The target is the C-terminal domain-containing protein of the sporulation initiation factor Spo0A from an uncultured *Intestinimonas* species.

Target sequence: MPMKMSHIEDELRAIGVTPRYRGYAQAALAIELVLEDNTRLCGIMKEVYWEVADLCGCSRYAVERNLRTISHRAWRAAPERLREIAGYPMSASPTASELIAILALYIRRQDAVLSPAAPAAPG

Starting nanobody sequence: QVQLQESGGGLVQAGGSLRLSCAASGTIDDIKIVGWYRQAPGKERELVASILLYDITNYADSVKGRFTISRDNAKNTVYLQMNSLKPEDTAVYYCAVSRNLSPFRGGGPDYWGQGTQVTVSS

Predicted structure:
């Protein structure tokens, strides 16, 4: 199956998050879920993390732990890039949920600028 | 809009191997999940293996270590390599795809293949 090249992988790479890290795919899936439906940010634990755990066939605590590690790695590797894409000041590592939100909202803004969005599904 | 064609089924002795193929055509650029399901006579259809974006794979406990799902993006094809086959693996095997990561909130995959019979004799 061909898979559309994902902006998500490019942005993760830009903040120093690569496939070598445990939780890379989990972070990418978390961002994908928010891009499918932004309202998932209103209850990210249940609407994102538990869904990622189900999709990956792993425990919910493993997803939380791995995404927390990813967040810390991104902050250590690229704090200025994170501040830039977040659009607000940051003096410490974001939480896992902040990282997912920062990346998903940034990517959606980029997609809206570069191409007209297809009609989104309601919801 | 998505057409799925399974192939590679057949009759095989216990302990043998088969490789199933699922070729996709149509509007396939936004497929996010491909799954292999099976249904034995009188039983409910069950997920056997899936492959998601970023090559995340899942397997039913009954097939772990024996079955491997993989994909070839150039051929628009997903494979199920089935090794160490047992008579209880006898079923019709279906390929199914989803365009959203949360298809199971809405009741399963969006598109299904016609199925291919796998029969494992003892």
């Amino acid at each position: 199956m061909p898979m559309k090249m994902s902006h998500i992988e490019d942005e993760l790479r830009a903040i120093g998050v690569t496939p070598r890290y445990r939780g890379y795919a989990q972070a990418a899936l978390a961002i994908e879920l928010v891009l499918e439906d932004n309202t998932r940010l209103c209850g990210i634990m249940k609407e994102v993390y538990w869904e990622v755990a189900d999709l990956c066939g792993c425990s919910r605590y493993a997803v939380e732990r791995n995404l927390r590690t990813i967040s810390h790695r991104a902050w250590r590797a690229a704090p200025e890039r994170l501040r830039e894409i977040a659009g607000y000041p940051m003096s410490a590592s974001p939480t896992a949920s902040e990282l997912i939100a920062i990346l998903a909202l940034y990517i959606r803004r980029q997609d809206a600028v570069l191409s007209p969005a297809a009609p989104a599904a309601p919801g | 809009q998505v057409q799925l064609q399974e192939s590679g089924g057949g009759l095989v002795q216990a302990g043998g191997s088969l490789r199933l193929s699922c070729a996709a055509s149509g509007t396939i650029d936004d497929i996010k999940i491909v799954g292999w399901y099976r249904q034995a006579p009188g039983k409910e259809r069950e997920l056997v293996a899936s492959i998601l974006l970023y090559d995340i794979t899942n397997y039913a406990d009954s097939v772990k270590g024996r079955f491997t799902i993989s994909r070839d993006n150039a051929k628009n094809t997903v494979y199920l390599q089935m090794n160490s086959l047992k008579p209880e693996d006898t079923a019709v095997y279906y390929c199914a795809v989803s365009r959203n990561l949360s298809p199971f909130r809405g009741g399963g995959p969006d598109y299904w293949g016609q199925g291919t019979q796998v029969t494992v004799s003892s």

Everything said here about structure and binding comes from computed predictions; none of it has been measured.

The first mutant carries Ile56Val and Arg105Asn, numbered, like all residues here, sequentially along the chain. Applied to this binder, the pair is predicted to yield a tighter binder of the target than the parent sequence, here the starting nanobody. In CDR2, Ile56 touches the target's Ala25, Leu29 and Cys56, while Val56 keeps only Cys56. In CDR3, Arg105 forms a salt bridge with target Glu47 but sits near target Arg40; Asn105 makes no steady contact. Relief from that like charge may help, though the two substitutions are not separated. Both are carried forward.

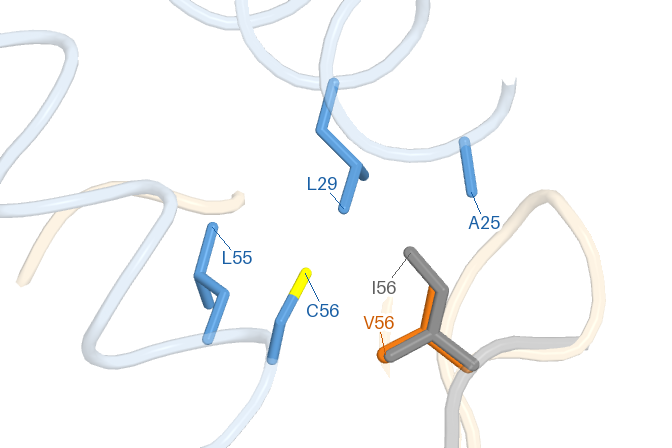
Ile56Val beside target residues Ala25, Leu29, Leu55 and Cys56, with the old side chain in gray, the new one in orange and the target in blue. These views use one predicted model apiece and draw its polar contacts as dashes; only those that persist from model to model count as bonds in the text.

The next mutant combines Leu52Pro, Leu53Ile, Val56Asp and Leu101Arg. Once these are made, the binder is predicted to grip the target far more loosely than the parent sequence does. The model finds no reliable placement for it, so only the old contacts can be described. Leu101, in CDR3, lies against target Leu29, Glu32, Leu33 and Leu55, and its backbone hydrogen-bonds to Glu36. In CDR2, Leu52 meets Leu55, Leu53 meets Glu32 and Val56 meets Cys56. Placing charges at 56 and 101, among largely nonpolar neighbors, is a likely problem. The parent sequence stands.

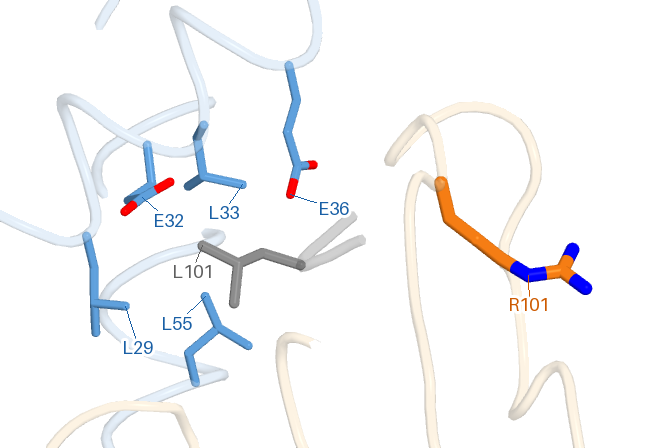
Leu101Arg near target Leu29, Glu32, Leu33, Glu36 and Leu55, with the variant laid onto the earlier design's pose.

Asp29Ser and Asn100Ser come together in this mutant. Owing to them, the complex is predicted to stay about as strong as before. Position 29, in CDR1, has no steady target contact with either residue. In CDR3, Asn100 rests against target Glu36, whereas Ser100 hydrogen-bonds to it. Binder Cys22 also gains contact with target Met1. One polar partner for Glu36 seems to serve about as well as the other. Neither substitution is kept.

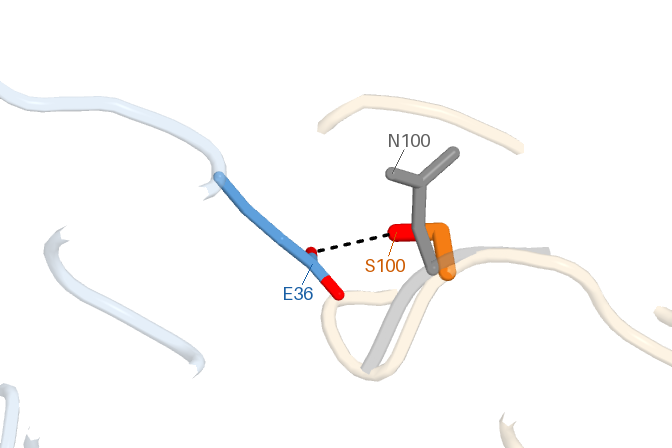
Asn100Ser facing target Glu36.

This mutant has Leu52Phe, Tyr54Phe, Arg99Asn and Ser102His. Applied to this binder, they are predicted to yield a much looser binder of the target, again without a dependable pose. In the parent sequence, Tyr54 covers target Glu9, Ala25, Ala28, Leu29 and Glu32 and hydrogen-bonds to Glu32. Ser102 hydrogen-bonds to Arg40 through its side chain and to Glu36 through its backbone. Leu52 touches Leu55, and Arg99 makes only slight contact with Glu36. The larger Phe52 may be hard to accommodate, but the group cannot be untangled. The parent sequence is unchanged.

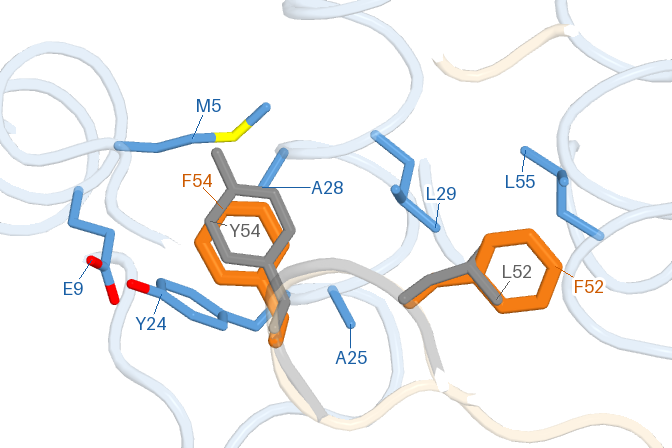
Tyr54Phe and Leu52Phe with target Met5, Glu9, Tyr24, Ala25, Ala28, Leu29 and Leu55.

Here the substitutions are Asp29Lys, Leu53Phe, Asn58Thr and Arg99Pro. Once they are made, the binder is predicted to grip the target far more loosely than the parent sequence does, and no trustworthy pose emerges. Asn58, in CDR2, uses its side chain to hydrogen-bond to the target backbone at Leu55 and Gly57. Leu53 contacts Glu32, Arg99 lightly meets Glu36, and Asp29 touches nothing steadily. Threonine lacks asparagine's amide group, so it may not replace those hydrogen bonds, although the other changes could matter as much. None is retained.

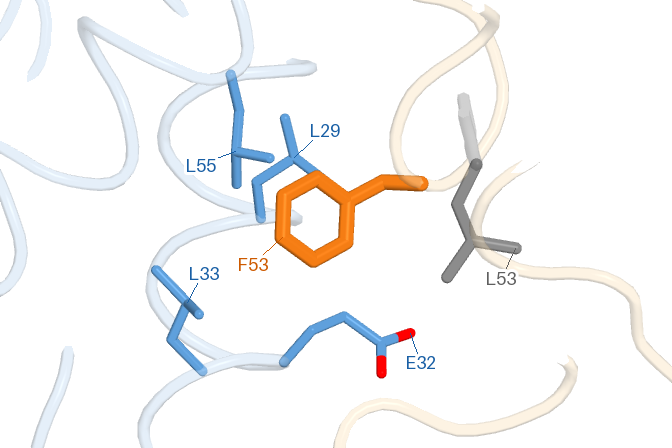
Leu53Phe near target Leu29, Glu32, Leu33 and Leu55, with the variant laid onto the earlier design's pose.

Asn100Ser returns, now with Gly106Arg. Owing to this pair, the complex is predicted to hold about as well as before. Ser100 again exchanges asparagine's contact with target Glu36 for a hydrogen bond. Arg106, in CDR3, finds no steady partner, just like the glycine before it. Binder Asn73, in the framework, gains contact with target Met1 and Pro2. A charged side chain that reaches no partner would be expected to add little. The parent sequence remains as it was.

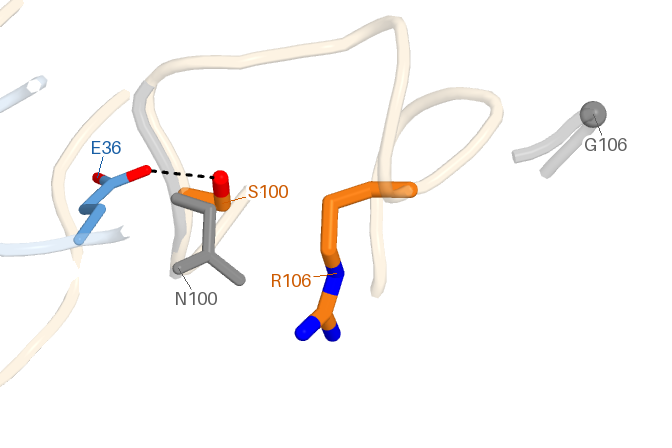
Asn100Ser and Gly106Arg, shown with target Glu36.

The substitutions in this mutant are Asp29Glu, Ile33Ala, Tyr54Ile and Asn100Gly. Applied to this binder, they are predicted to yield a much looser binder of the target. Ile54 reaches target Met5, Glu9 and Ala25, but loses tyrosine's contacts with Ala28, Leu29 and Glu32, including the hydrogen bond to Glu32. Gly100 only grazes Glu36. Ala33, in CDR1, trades a slight contact with Leu55 for one with Met3, and position 29 stays out of contact. Small gains elsewhere, such as Val56 against Leu29, do not compensate. The combined loss of side-chain size at 33, 54 and 100 may be costly. All four are dropped.

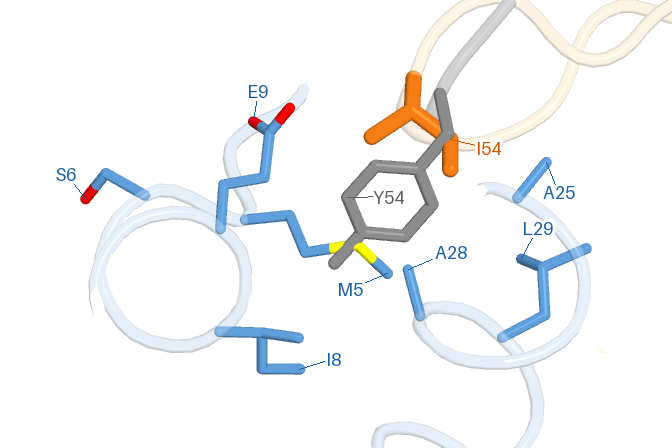
Tyr54Ile among target Met5, Ser6, Ile8, Glu9, Ala25, Ala28 and Leu29.

Val56Gly and Asn100Gln make up this mutant. Once both are made, the binder is predicted to grip the target far more loosely than the parent sequence does. Val56 touches target Cys56; Gly56 touches nothing steadily. Gln100 has only a slight contact with Glu36, less than Asn100 makes. Tyr54 gains a hydrogen bond to target Ser6, and Ile28 meets Pro2, without rescuing the prediction. Glycine has no side chain to fill valine's place, a plausible part of the loss. The parent sequence stays.

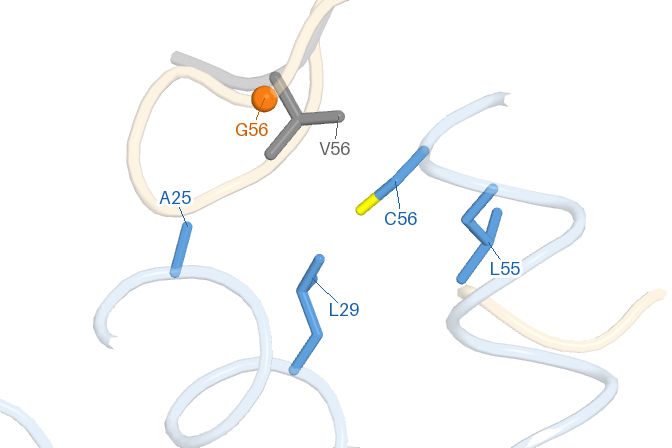
Val56Gly beside target Ala25, Leu29, Leu55 and Cys56.

This mutant pairs Ile28Tyr with Leu101Tyr. Owing to them, the complex is predicted to weaken. Tyr28, in CDR1, gains contact with target Pro2. Tyr101 keeps all of leucine's target contacts and its backbone hydrogen bond to Glu36, and also touches the Glu36 side chain. Nearby, however, binder Lys32 loses its salt bridge with Glu36, and Leu53 leaves Glu32. Losing that pairing of opposite charges may outweigh the added contact. Neither tyrosine is carried forward.

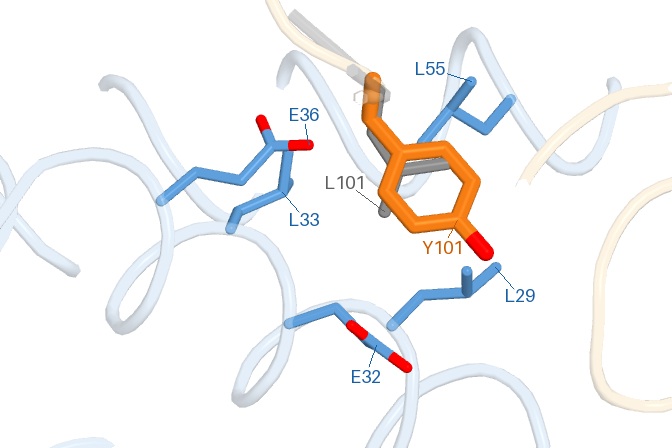
Leu101Tyr with target Leu29, Glu32, Leu33, Glu36 and Leu55.

Ile28Trp, Tyr54Leu, Asn100Ser and Ser102Arg are combined here. Applied to this binder, they are predicted to yield a binder equivalent to the parent sequence. Trp28 meets target Pro2. Leu54 contacts Met5, Glu9, Tyr24 and Ala25, giving up Ala28, Leu29 and Glu32. Ser100 hydrogen-bonds to Glu36. Arg102 forms salt bridges with Glu36 and Glu51 and hydrogen-bonds to the backbone of Leu33, but lies close to Arg40. Attraction to the acidic residues may be offset by that like charge. The parent sequence is kept.

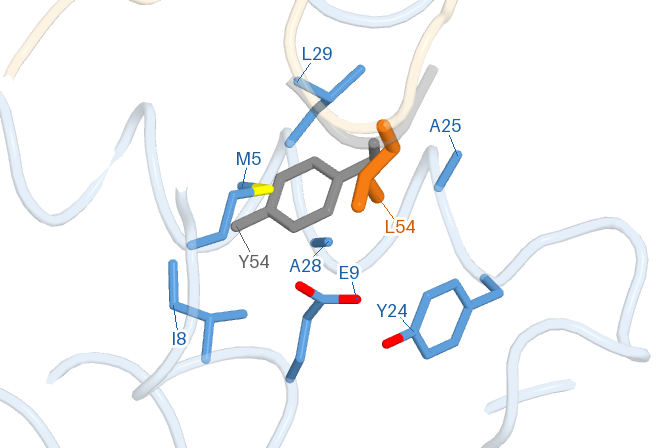
Tyr54Leu among target Met5, Ile8, Glu9, Tyr24, Ala25, Ala28 and Leu29.

The CDR3 mutant here contains Asn100Ser, Ser102Ala, Pro103Gly and Gly106Arg. Once these are made, the binder is predicted to grip the target more tightly than the parent sequence does. Ser100 hydrogen-bonds to target Glu36. Ala102 gives up serine's hydrogen bonds to Glu36 and Arg40 and keeps only light contacts. Gly103 forms a backbone hydrogen bond to Glu51, which Pro103 merely brushes, and Arg106 now forms a salt bridge with Glu51. That attraction between opposite charges probably contributes, but the group shares the credit. All four join the parent sequence.

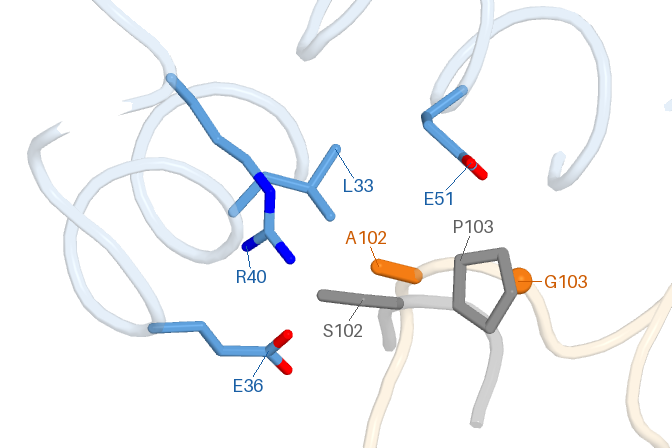
Ser102Ala and Pro103Gly near target Leu33, Glu36, Arg40 and Glu51.

Ile28Thr, Val34Met and Leu52Ala come next. Owing to them, the complex is predicted to strengthen. Thr28 loses contact with target Pro2, and Ala52 loses Leu55. Met34, in CDR1, still touches Met1, as Val34 does. Around them, Val56 gains Leu29, while Asn58 touches Cys56 and moves its side-chain hydrogen bond from the backbone of Leu55 to that of Asp54. The smaller Ala52 may give its neighbors room to settle, though this is not isolated. All three are carried forward.

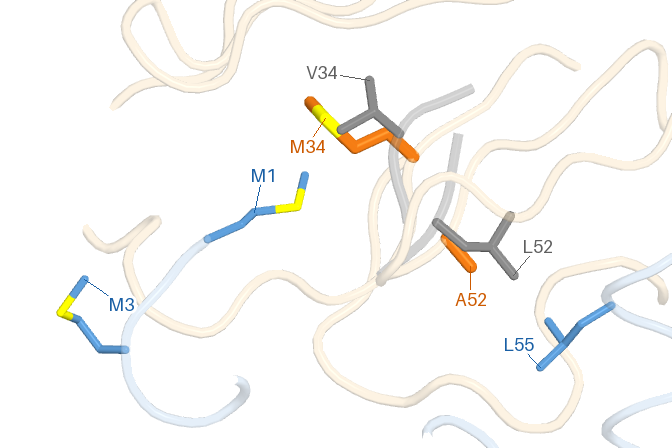
Val34Met and Leu52Ala with target Met1, Met3 and Leu55.

This mutant brings together Leu53Ile, Tyr54Met, Asn58Ser and Arg106Gly. Applied to this binder, they are predicted to yield a far looser binder of the target. Ile53 adds contacts with target Met5 and Leu29, and Met54 gains Met5 and Tyr24 but loses Leu29. Ser58 keeps the hydrogen bond to the backbone of Asp54 but not the contact with Cys56. Gly106 loses arginine's salt bridges with Glu51 and Asp54. Removing that positive charge from an acidic patch is a likely contributor. The parent sequence is retained.

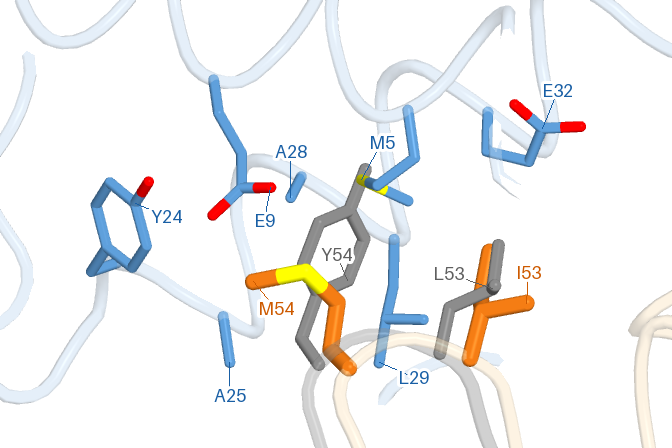
Tyr54Met and Leu53Ile among target Met5, Glu9, Tyr24, Ala25, Ala28, Leu29 and Glu32.

Ile33Val, Arg99Leu, Ala102Arg and Asn105Arg form this mutant. Once they are made, the binder is predicted to grip the target more loosely than the parent sequence does. Val33 keeps isoleucine's slight contact with Leu55, and Leu99 loses a faint one with Glu36. Arg102 forms salt bridges with Glu36 and Glu51, and Arg105 forms one with Asp54, replacing asparagine's hydrogen bond to the Asp54 backbone. More contacts thus accompany a poorer prediction; Arg102's closeness to target Arg40 may be part of the reason. None is kept.

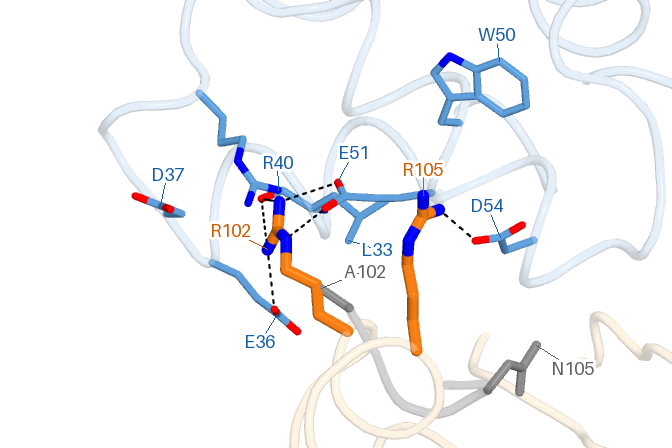
Ala102Arg and Asn105Arg near target Leu33, Glu36, Asp37, Arg40, Trp50, Glu51 and Asp54.

Tyr54Phe appears with Ser100Leu. Owing to this pair, the complex is predicted to stay about as strong as before. Phe54 keeps target Glu9, Ala28 and Leu29, adds Met5 and Ile8, and loses Ala25. Leu100 lies against Glu36 instead of hydrogen-bonding to it. Phenylalanine retains an aromatic ring for this mostly nonpolar surface, which may explain why it is tolerated. The parent sequence does not change.

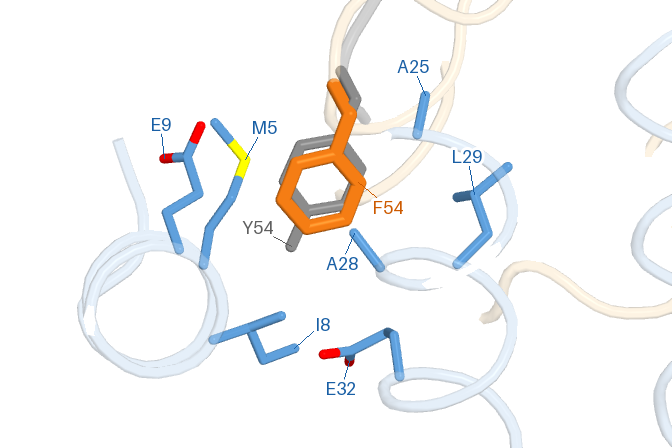
Tyr54Phe with target Met5, Ile8, Glu9, Ala25, Ala28, Leu29 and Glu32.

Leu53Ser, Arg99Leu, Ala102Arg and Asn105Arg are made together. Applied to this binder, they are predicted to yield a looser binder of the target. Ser53 makes only slight contact with Leu29 and Glu32. Arg102 touches Glu51 but also crowds the like-charged Arg40, and Arg105 touches Asp54 without a salt bridge. Binder Lys32 and Ser100 both lose their polar links to Glu36. Repulsion between Arg102 and Arg40 is again a reasonable suspect. The group is set aside.

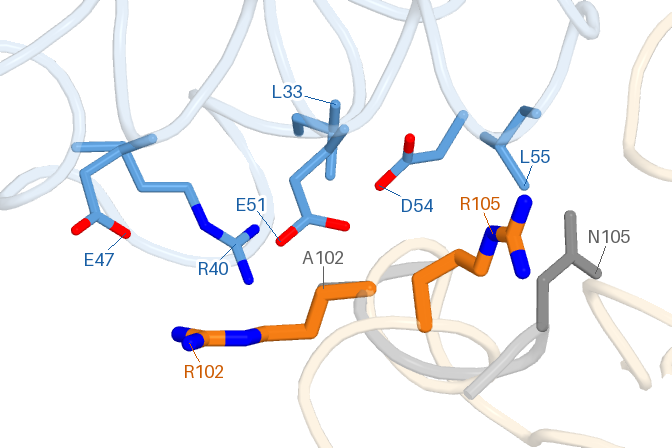
Ala102Arg and Asn105Arg with target Leu33, Arg40, Glu47, Glu51, Asp54 and Leu55.

This mutant contains Asp29Tyr, Asn105Thr and Arg106Lys. Once these are made, the binder is predicted to grip the target about as tightly as the parent sequence does. Tyr29 loses a faint contact with target Met1. Thr105 hydrogen-bonds to Glu51 and touches Asp54, and Lys106 forms a salt bridge with Glu47 instead of Glu51 and Asp54. Keeping a positive charge at 106 may be what preserves the balance. The parent sequence is still preferred as it stands.

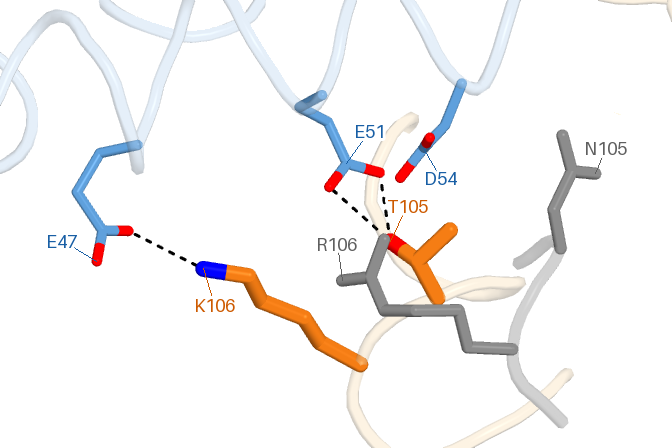
Arg106Lys and Asn105Thr near target Glu47, Glu51 and Asp54, with the old binder laid onto the new pose.

Tyr54Ile, Ser100Ala and Asn105Ser are combined in this mutant. Owing to them, the complex is predicted to remain about as strong as before. Ile54 touches only target Met5 and Ala25, far less than Tyr54 covers. Ala100 has just a slight contact with Glu36, and Ser105 hydrogen-bonds to Glu51 rather than to the Asp54 backbone. The thinner contacts do not explain why the prediction holds steady. These substitutions are not adopted.

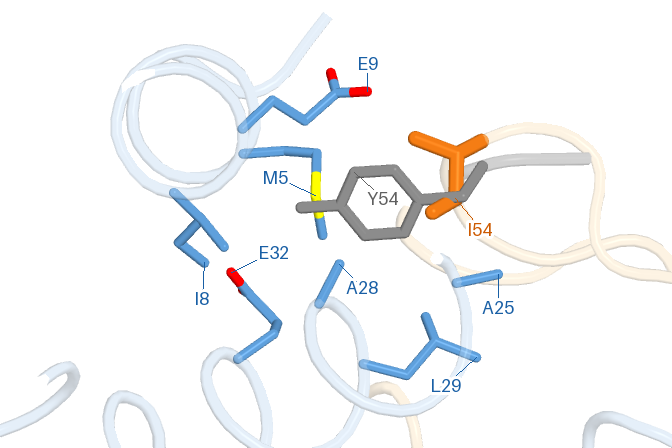
Tyr54Ile with target Met5, Ile8, Glu9, Ala25, Ala28, Leu29 and Glu32.

The best design overall is therefore the mutant that added Ile28Thr, Val34Met and Leu52Ala to the earlier Ile56Val, Arg105Asn, Asn100Ser, Ser102Ala, Pro103Gly and Gly106Arg. It is predicted to bind far more tightly than the starting nanobody.

Best design sequence: QVQLQESGGGLVQAGGSLRLSCAASGTTDDIKIMGWYRQAPGKERELVASIALYDVTNYADSVKGRFTISRDNAKNTVYLQMNSLKPEDTAVYYCAVSRSLAGFNRGGPDYWGQGTQVTVSS

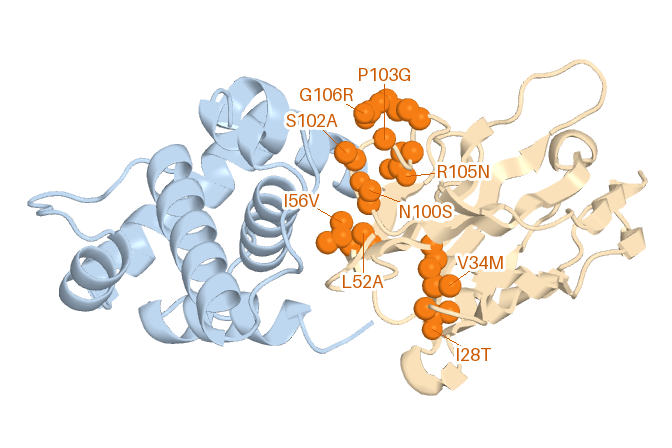
The whole final complex, with the target in pale blue, the binder in pale orange and the side chains that differ from the start as orange spheres.

The predictions favor a binder that joins a nonpolar center to a rim of matched charge. At the center, Leu101 meets target Leu29, Leu33 and Leu55; arginine and tyrosine there appear only in weaker groups. Val56 supports it beside Leu29, Leu55 and Cys56, where glycine and aspartate are best avoided. Position 54 suits a sizeable nonpolar or aromatic side chain: tyrosine covers the most surface, and phenylalanine, leucine and isoleucine can hold even, though isoleucine and methionine also occur in much weaker groups. At 52, small alanine is favored over proline or phenylalanine, with the doubt that grouped changes leave.

Around the rim, Lys32 pairs with Glu32 and Glu36, and a positive residue at 106 answers Glu47, Glu51 or Asp54. Asn58 should keep its hydrogen bond to the target backbone. Position 100 is forgiving: serine links to Glu36, and alanine or leucine can substitute. Position 105 favors a small, neutral polar residue. At 102, small alanine looks safest; arginine finds acidic partners but also Arg40, and its record is mixed. Above all, the predictions advise against burying charge in the nonpolar center, crowding Arg40 with more positive charge, or judging a substitution by its number of contacts alone.